# Antibody Fv variants against muconolactone delta-isomerase

The starting design is an antibody Fv that sits on a mostly helical face of muconolactone delta-isomerase from Actinomycetota, chiefly through its heavy chain. All structures and outcomes here are computed, with no assay behind them.

Target: MRDFLVEITTTVPEGTSQDEVDRRRAAEAVRAKELAASGNLARLWRPIGELRSIGLWRAADETELLEKVLGTLPLRPWMTLVVTALEPHPNDPGPSHS

Starting design: VH: QVQLQESGPGLVKPSETLSLTCTVSGFPVDIGYWHWVRQAPGKGLEWLGVIFHFGFTDYNTPFTSRLTISVDTSKNQFSLKLSSVTAADTAVYYCAREPIDALEHWGQGTLVTVSS VL: EIVLTQSPDFQSVTPKEKVTITCRASQSVSNMLHWYQQKPDQSPKLLIKHISTLESGIPSRFSGSGSGTDFTLTINSLEAEDAATYYCQQSESIPPTFGQGTKLEIK

Computed backbone of the complex, before any changes:
């Protein structure tokens, strides 16, 4: 499993009904819980005062991340993504040390 | 290998419904992004819509009232229905798969003529 | 909707010459710009995705470049089999859109 920082901006297409937006957001929440349970979504944050998200995601490689993880999100067609592959930094504190 | 093949009537009368099916082999149709694109004779490519996970669809704006895309997982197919057709709907219709951002796999295309 | 404008619409070209086709977007499409080749009576074929990534099996004489709103497809030594219509396509926003096409013919 490799770590990825993923920044997501969602833009609802002009003319999309509120019912469709609500339906997709509801399905998004369900899918996100499934991806968290499978270990693909580790953390998800929102910058203070902004409506985009920043998350720590995990997949075998970027192809799996894009196709089988992020690509399965109901809002994916409305998203702009910035994906950064990550590796441990030598100064990463890592898990807590005693 | 993923393969796609369009099928359906090549001639449709004005005001009727154009109905096409794309048969998918080598990948399950209930996963991924499945597109319809058309091309009028001598013209460019026009995106019609997509169906993807959980039956969600996005349609190109001019077609939102006339276009329905659906999936049949038991036959591994997805389908297009375009109602109230006119001569302007005469085109070659392609189905295509988007694994990541681009349309990597295309069917052979099927010509549909709208004429009396 | 993002409009993609290609230039030229048509070009008659000599084998072994360098050919350049441009695609201009009405707003930024970031790296979500792809190129397709369509030969007569055939389906479109993906050549290049994400501006510059060649698809498997595509000859190295094809290359792509650009950023944001201005993109270029280059054929560095044209071969007769490259006579076709070329389309750019953006997948940054719904609806995805295609350029109007550039037709290349061999002199």
């Amino acid at each position: 499993m490799r770590d990825f920082l993923v920044e997501i901006t969602t833009t609802v297409p002009e003319g999309t009904s509120q019912d469709e937006v609500d339906r997709r957001r509801a399905a998004e929440a369900v899918r996100a819980k499934e991806l968290a349970a499978s270990g693909n979504l580790a953390r998800l944050w929102r910058p203070i005062g902004e409506l985009r998200s920043i998350g720590l995601w995990r997949a075998a490689d970027e192809t799996e991340l894009l196709e089988k993880v992020l690509g399965t999100l109901p809002l994916r067609p409305w998203m702009t993504l910035v994906v950064t592959a990550l590796e441990p930094h030598p100064n990463d504190p890592g898990p807590s040390h005693s | 290998q993923v393969q796609l093949q369009e099928s359906g009537p090549g001639l449709v009368k004005p005001s009727e419904t154009l109905s096409l099916t794309c048969t998918v082999s080598g990948f399950p149709v209930d996963i991924g992004y499945w597109h319809w694109v058309r091309q009028a004779p001598g013209k460019g490519l026009e995106w019609l819509g997509v169906i993807f996970h959980f039956g969600f669809t996005d349609y190109n704006t001019p077609f939102t009232s006339r276009l329905t895309i659906s999936v049949d997982t038991s036959k591994n197919q997805f389908s297009l229905k375009l109602s109230s057709v006119t001569a302007a709907d005469t085109a070659v219709y392609y189905c295509a798969r988007e694994p990541i951002d681009a349309l990597e796999h295309w069917g052979q295309g099927t010509l549909v003529t709208v004429s009396s | 909707e993002i409009v993609l404008t290609q230039s030229p619409d048509f070009q008659s070209v000599t084998p072994k010459e360098k050919v350049t086709i441009t695609c201009r977007a009405s707003q930024s499409v970031s790296n979500m710009l792809h190129w397709y080749q369509q030969k007569p009576d055939q389906s479109p074929k993906l050549l290049i995705k994400h501006i510059s990534t060649l698809e498997s099996g595509i000859p190295s004489r094809f290359s792509g470049s650009g950023s944001g709103t201005d993109f270029t497809l280059t054929i560095n030594s044209l071969e007769a089999e490259d006579a076709a219509t070329y389309y750019c396509q953006q997948s940054e926003s719904i609806p995805p859109t295609f350029g109007q096409g550039t037709k290349l013919e061999i002199k």

H: and L: mark the binder's heavy and light chains, and unprefixed residues are the target's. Numbering is sequential along each chain.

In CDR-H2, H:Phe52 and H:Phe56 lie against Arg24 and Pro74, while H:Asp58 pairs with Arg24. H:Tyr33 and H:His53 hydrogen-bond to the Gly71 backbone. CDR-H3 meets Leu66, Glu67 and Arg76, and the light chain reaches Pro77 and Thr80. Each candidate is made from the best design so far, called the parent.

## The heavy chain around Gly71 and Glu67

The H:Y33N change is predicted to hurt binding badly. H:Tyr33 bonds to the Gly71 backbone and rests against Gly71 and Arg76. Asparagine is probably too short to do the same, though the candidate has no reliable pose to check.

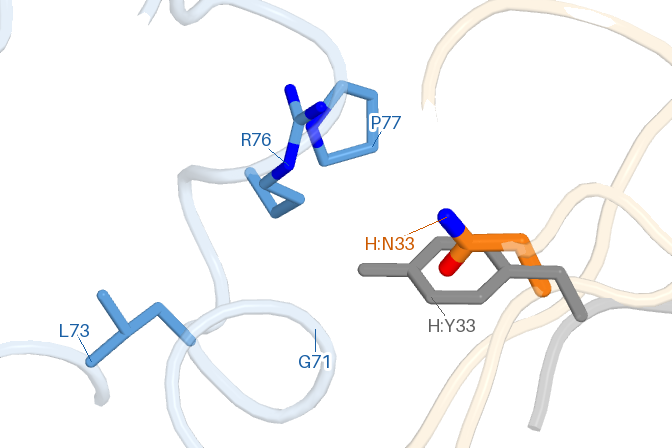
H:Y33N near Gly71 and Arg76, with the old side chain gray, the new one orange and target residues blue. In every panel, a dashed line is a polar contact in that particular model; the text goes by what most predictions agree on, which may be fewer bonds.

The H:P99R mutant is expected to bind more avidly than the parent. Proline only grazes Glu67, whereas arginine lies along it and forms a salt bridge. That pairing plausibly outweighs the loss of the hydrogen bond from L:Glu92 to Thr80. This becomes the parent.

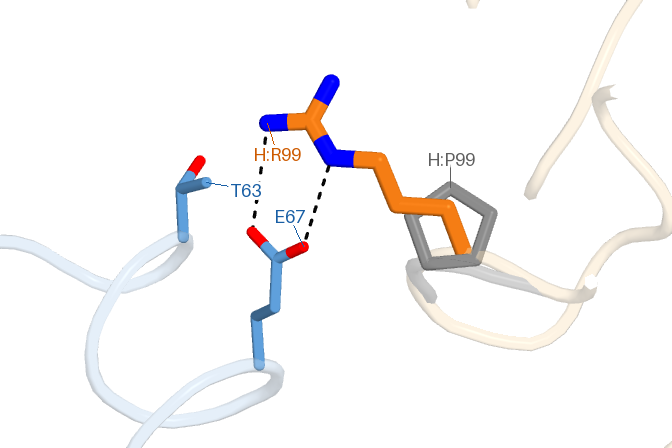
H:P99R beside Thr63 and Glu67.

Under H:H53G/H:F56L, predicted affinity drops steeply. H:His53 bonds to Gly71 and touches Thr72, and H:Phe56 covers Arg23, Arg24, Ala27 and Pro74. Both replacements offer less surface, so either could explain why no dependable complex emerges.

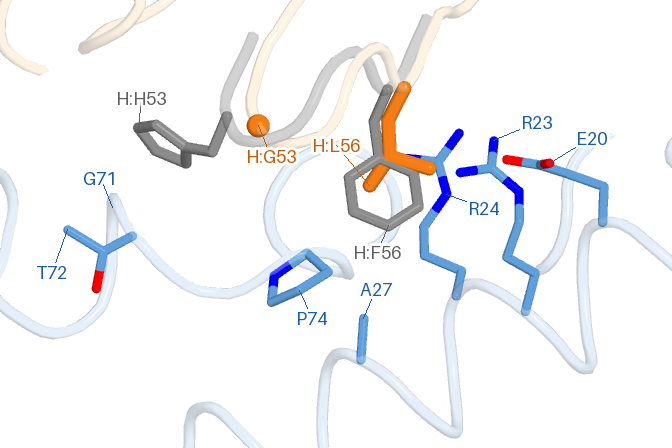
H:H53G/H:F56L laid onto the parent's pose, near Arg24, Ala27, Gly71 and Pro74.

Computed against the parent, H:H53G/H:I100F is strongly negative for binding. The histidine goes again, and a bulky ring replaces the isoleucine that fits against Thr63, Leu66 and Glu67. The pose is uncertain, and the effects cannot be separated.

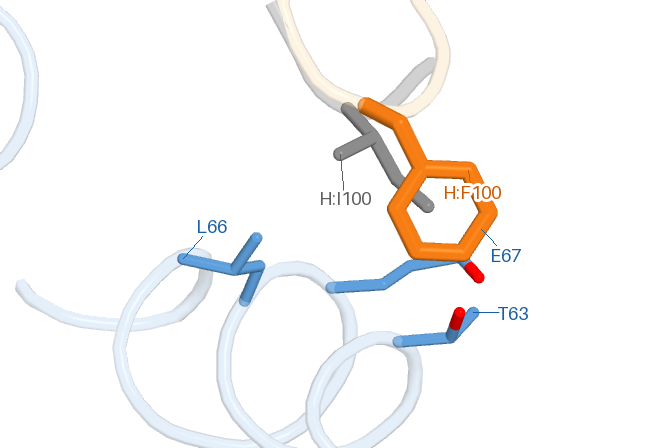
H:I100F laid onto the parent's pose, by Thr63, Leu66 and Glu67.

## Hydrophobic patches and the Thr80 strand

The H:I100K/L:E92S variant binds far worse, by prediction, and has no settled placement. Lysine brings charge to a nonpolar contact at Leu66, which nearby Glu67 may not offset. Serine also shortens the side chain resting on Thr80.

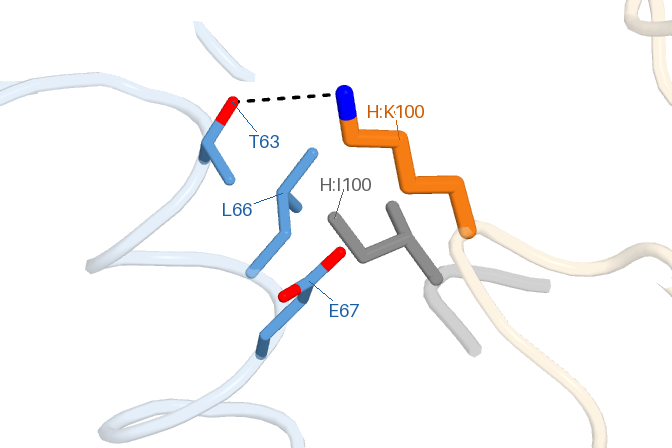
H:I100K with Thr63, Leu66 and Glu67.

The H:F56Q/L:E92Q change severely hurts modelled binding, leaving the docking unresolved. Glutamine keeps roughly the shape of L:Glu92 at Thr80, so I suspect the loss of the H:Phe56 ring over Ala27 and Pro74, although neither edit is tested alone.

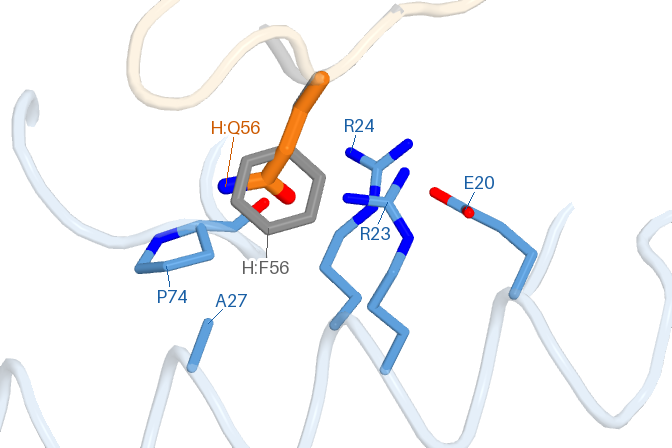
H:F56Q overlaid on the parent's pose, near Arg23, Arg24, Ala27 and Pro74.

The H:I100F/L:E92L mutant is expected to bind much less avidly than the parent. Phenylalanine may crowd the Leu66 helix, and leucine removes a polar group beside Thr80. Without a trustworthy pose, both remain guesses.

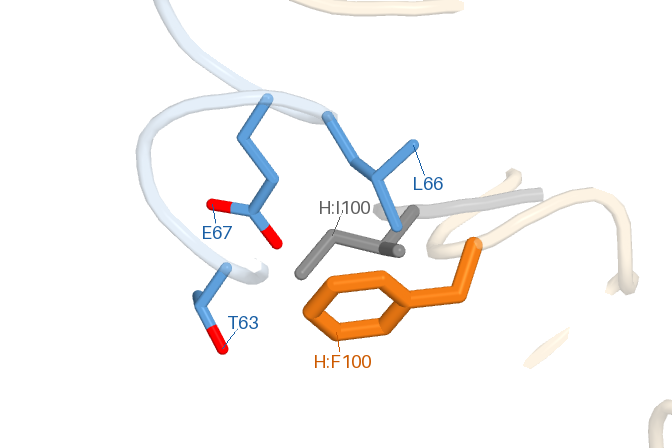
H:I100F facing Thr63, Leu66 and Glu67.

Under H:H53I/L:M32Y, computed affinity moves downward. H:Ile53 touches Thr72 and Pro74, but its side chain cannot make histidine's bond to Gly71. Where L:Met32 merely brushes Arg76, tyrosine lies on Thr80 and hydrogen-bonds to the Leu81 backbone. The lost bond may cost more than the new contacts return.

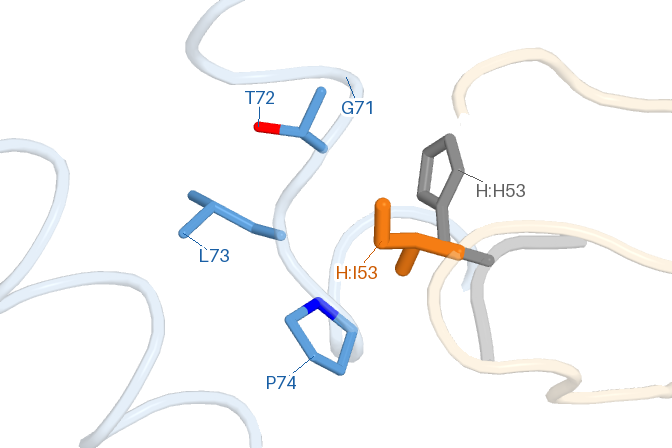
H:H53I near Gly71, Thr72 and Pro74.

Computed against the parent, H:T57R/L:E92Y comes out negative for binding. H:Arg57 keeps threonine's backbone hydrogen bond to Arg24, and L:Tyr92 rests on Thr80 as glutamate does. These contacts do not explain the decline.

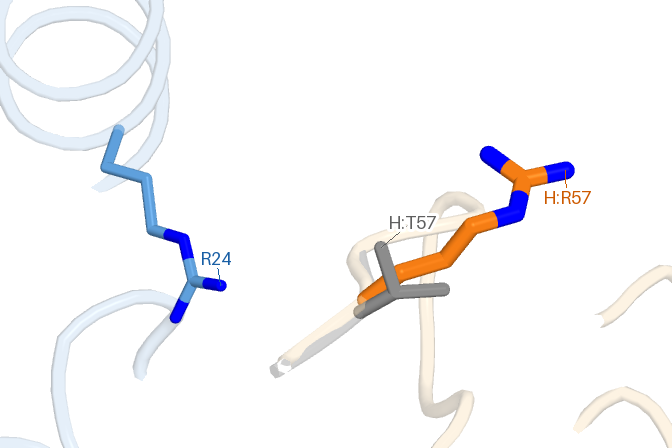
H:T57R next to Arg24.

## Around Pro77 and its neighbours

The H:F52E/L:I94V variant is predicted to bind far worse, with no convincing pose. H:Phe52 covers Pro74 and Pro77, and L:Ile94 also meets Pro77. A carboxylate is probably a poor partner for proline rings, and valine offers less nonpolar surface than isoleucine.

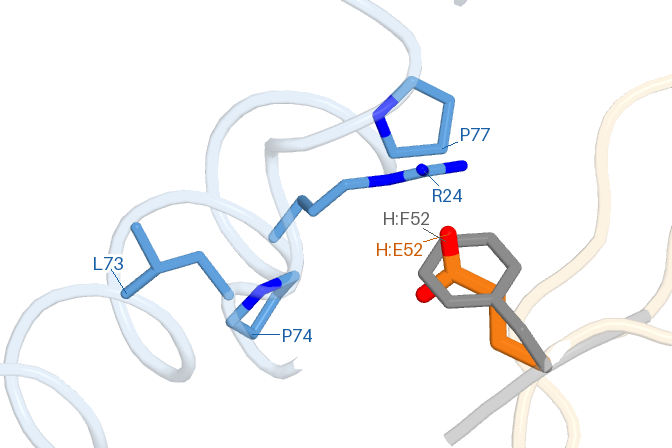
H:F52E laid onto the parent's pose, by Arg24, Pro74 and Pro77.

The H:I31K/L:M32Y change helps predicted binding. Neither residue at H:31 contacts the target consistently. L:Tyr32 again replaces a glancing touch on Arg76 with packing at Thr80 and a bond to the Leu81 backbone, and L:Glu92 regains its bond to Thr80. The tyrosine looks the likelier contributor, but it is not isolated. Both edits join H:P99R in the parent.

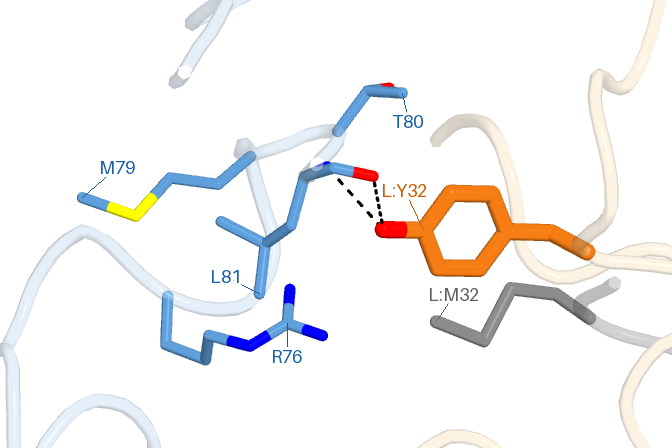
L:M32Y with Arg76, Thr80 and Leu81.

The H:F52M/H:D101N mutant is expected to bind far less avidly than this parent. The ring's contacts with Arg24, Pro74 and Pro77 disappear, as does the salt bridge from H:Asp101 to Arg76, and neither replacement finds a steady partner. The Fv shifts, with H:Tyr33 coming off Arg76 and H:Arg99 no longer lying along Glu67.

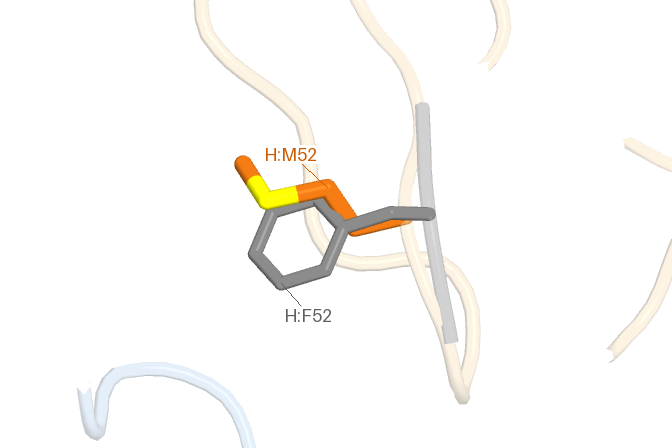
H:F52M with the old binder laid onto the new pose and no target residue close enough to draw.

Under H:H53I/L:E92R, modelled affinity moves upward. H:Ile53 keeps the Thr72 contact but loses the Gly71 bond, L:Arg92 leans on Thr80 in place of a hydrogen bond, and H:Tyr33 leaves Arg76. The contacts do not account for the gain. Both edits are carried into the parent.

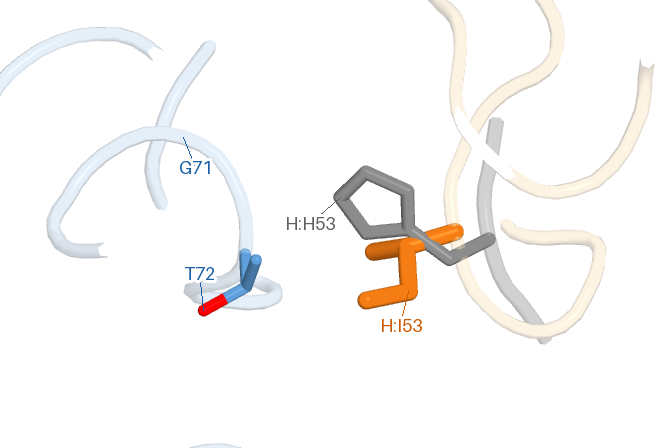
H:H53I beside Gly71 and Thr72.

## CDR-H2 and CDR-H3

Computed against the updated parent, H:I53A/H:I100F is negative for binding. Alanine scarcely reaches Thr72, while phenylalanine retains the Leu66 and Glu67 contacts and H:Tyr33 returns to Arg76. Thinner packing at Thr72, an awkward fit for the ring, or both could be responsible.

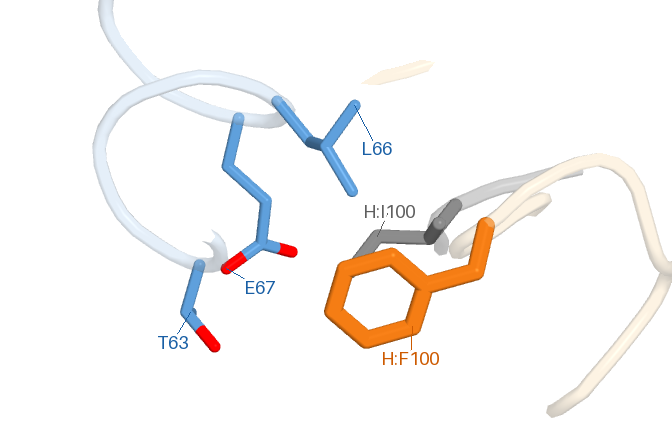
H:I100F alongside Thr63, Leu66 and Glu67.

The H:F52L/H:I100F variant binds worse, according to the prediction. H:Leu52 holds Pro77 but gives up Arg24 and Pro74, suggesting that leucine cannot span what the ring does. H:Phe100 again keeps Leu66 and Glu67, and H:Tyr33 again recovers Arg76.

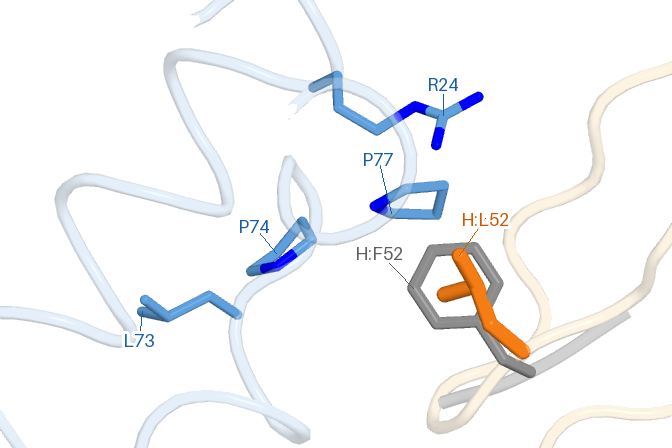
H:F52L near Arg24, Pro74 and Pro77.

## The proline contacts and salt bridges

The H:Y33A/L:I94P change greatly hurts computed binding and leaves the pose in doubt. Alanine cannot reproduce tyrosine's bond to Gly71 or its reach to Pro77. Proline replaces an isoleucine touching Pro13 and Pro77, and may also reshape CDR-L3.

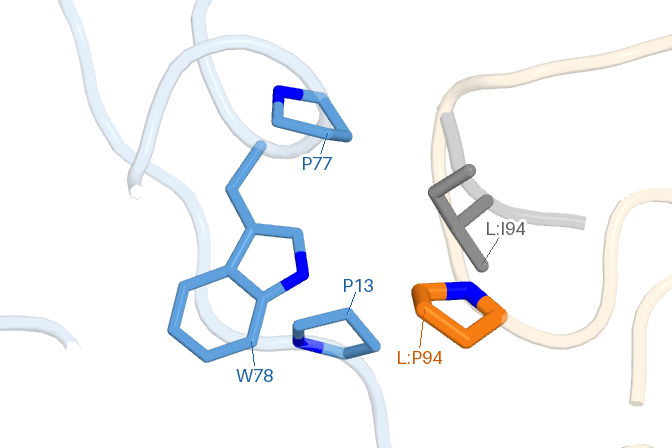
L:I94P with Pro13, Pro77 and Trp78.

The H:F52D/H:R99Y mutant is predicted to bind much less avidly than the parent, and cannot be placed reliably. Aspartate puts charge where a ring covers Pro74 and Pro77, while tyrosine cannot form the salt bridge to Glu67. Either could be costly.

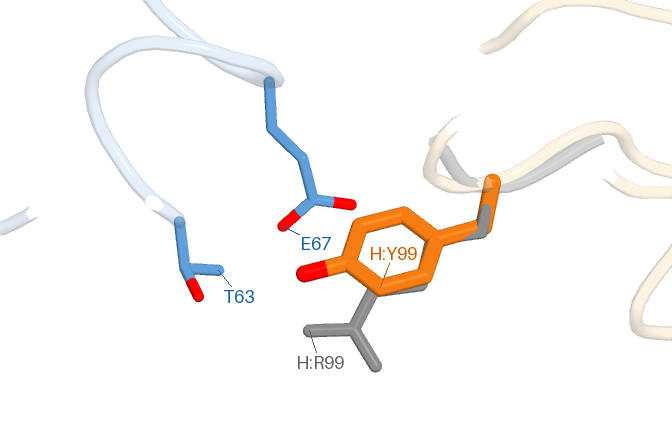
H:R99Y overlaid on the parent's pose, near Thr63 and Glu67.

Under H:D58W/L:I94N, predicted affinity falls sharply, with no clear binding geometry. Bulky, neutral tryptophan replaces an aspartate that pairs with Arg24 and hydrogen-bonds to Trp78. Polar asparagine is probably also less suited than isoleucine to Pro13 and Pro77.

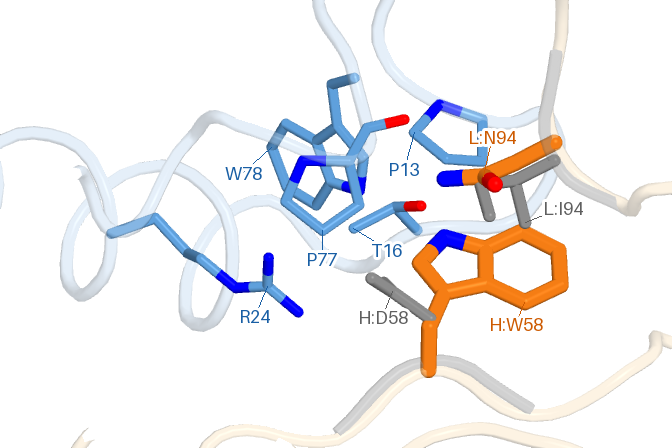
H:D58W/L:I94N laid onto the parent's pose, near Pro13, Arg24, Pro77 and Trp78.

## The whole interface

The best design carries H:I31K/H:H53I/H:P99R/L:M32Y/L:E92R. It is predicted to bind far better than the start, with a confidently modelled interface.

Final design: VH: QVQLQESGPGLVKPSETLSLTCTVSGFPVDKGYWHWVRQAPGKGLEWLGVIFIFGFTDYNTPFTSRLTISVDTSKNQFSLKLSSVTAADTAVYYCARERIDALEHWGQGTLVTVSS VL: EIVLTQSPDFQSVTPKEKVTITCRASQSVSNYLHWYQQKPDQSPKLLIKHISTLESGIPSRFSGSGSGTDFTLTINSLEAEDAATYYCQQSRSIPPTFGQGTKLEIK

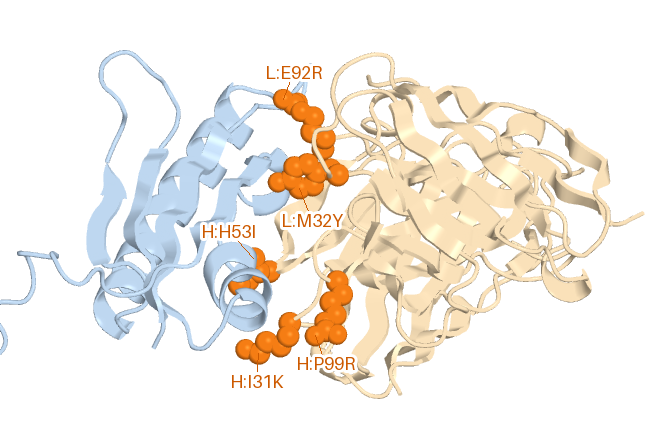
The final complex, with the target pale blue, the binder pale orange and side chains that differ from the start as orange spheres.

The predictions favor an aromatic centre: H:Tyr33 at Gly71, with H:Phe52 and H:Phe56 over the patch around Arg24 and Pro74. They favor branched nonpolar side chains alongside, H:Ile100 at Leu66 and L:Ile94 at Pro13 and Pro77. Charges are matched, with H:Asp58 to Arg24, H:Asp101 to Arg76 and H:Arg99 to Glu67.

L:Tyr32 extends the interface to the Leu81 backbone. H:Ile53 is favored together with L:Arg92, but is not an improvement in every setting.

Candidates that shrink the central rings, put polar groups on the nonpolar contacts, remove these salt bridges or carry phenylalanine at H:100 are all predicted to bind worse. Only H:Y33N and H:P99R are tested singly, so the other preferences are inferences from paired edits.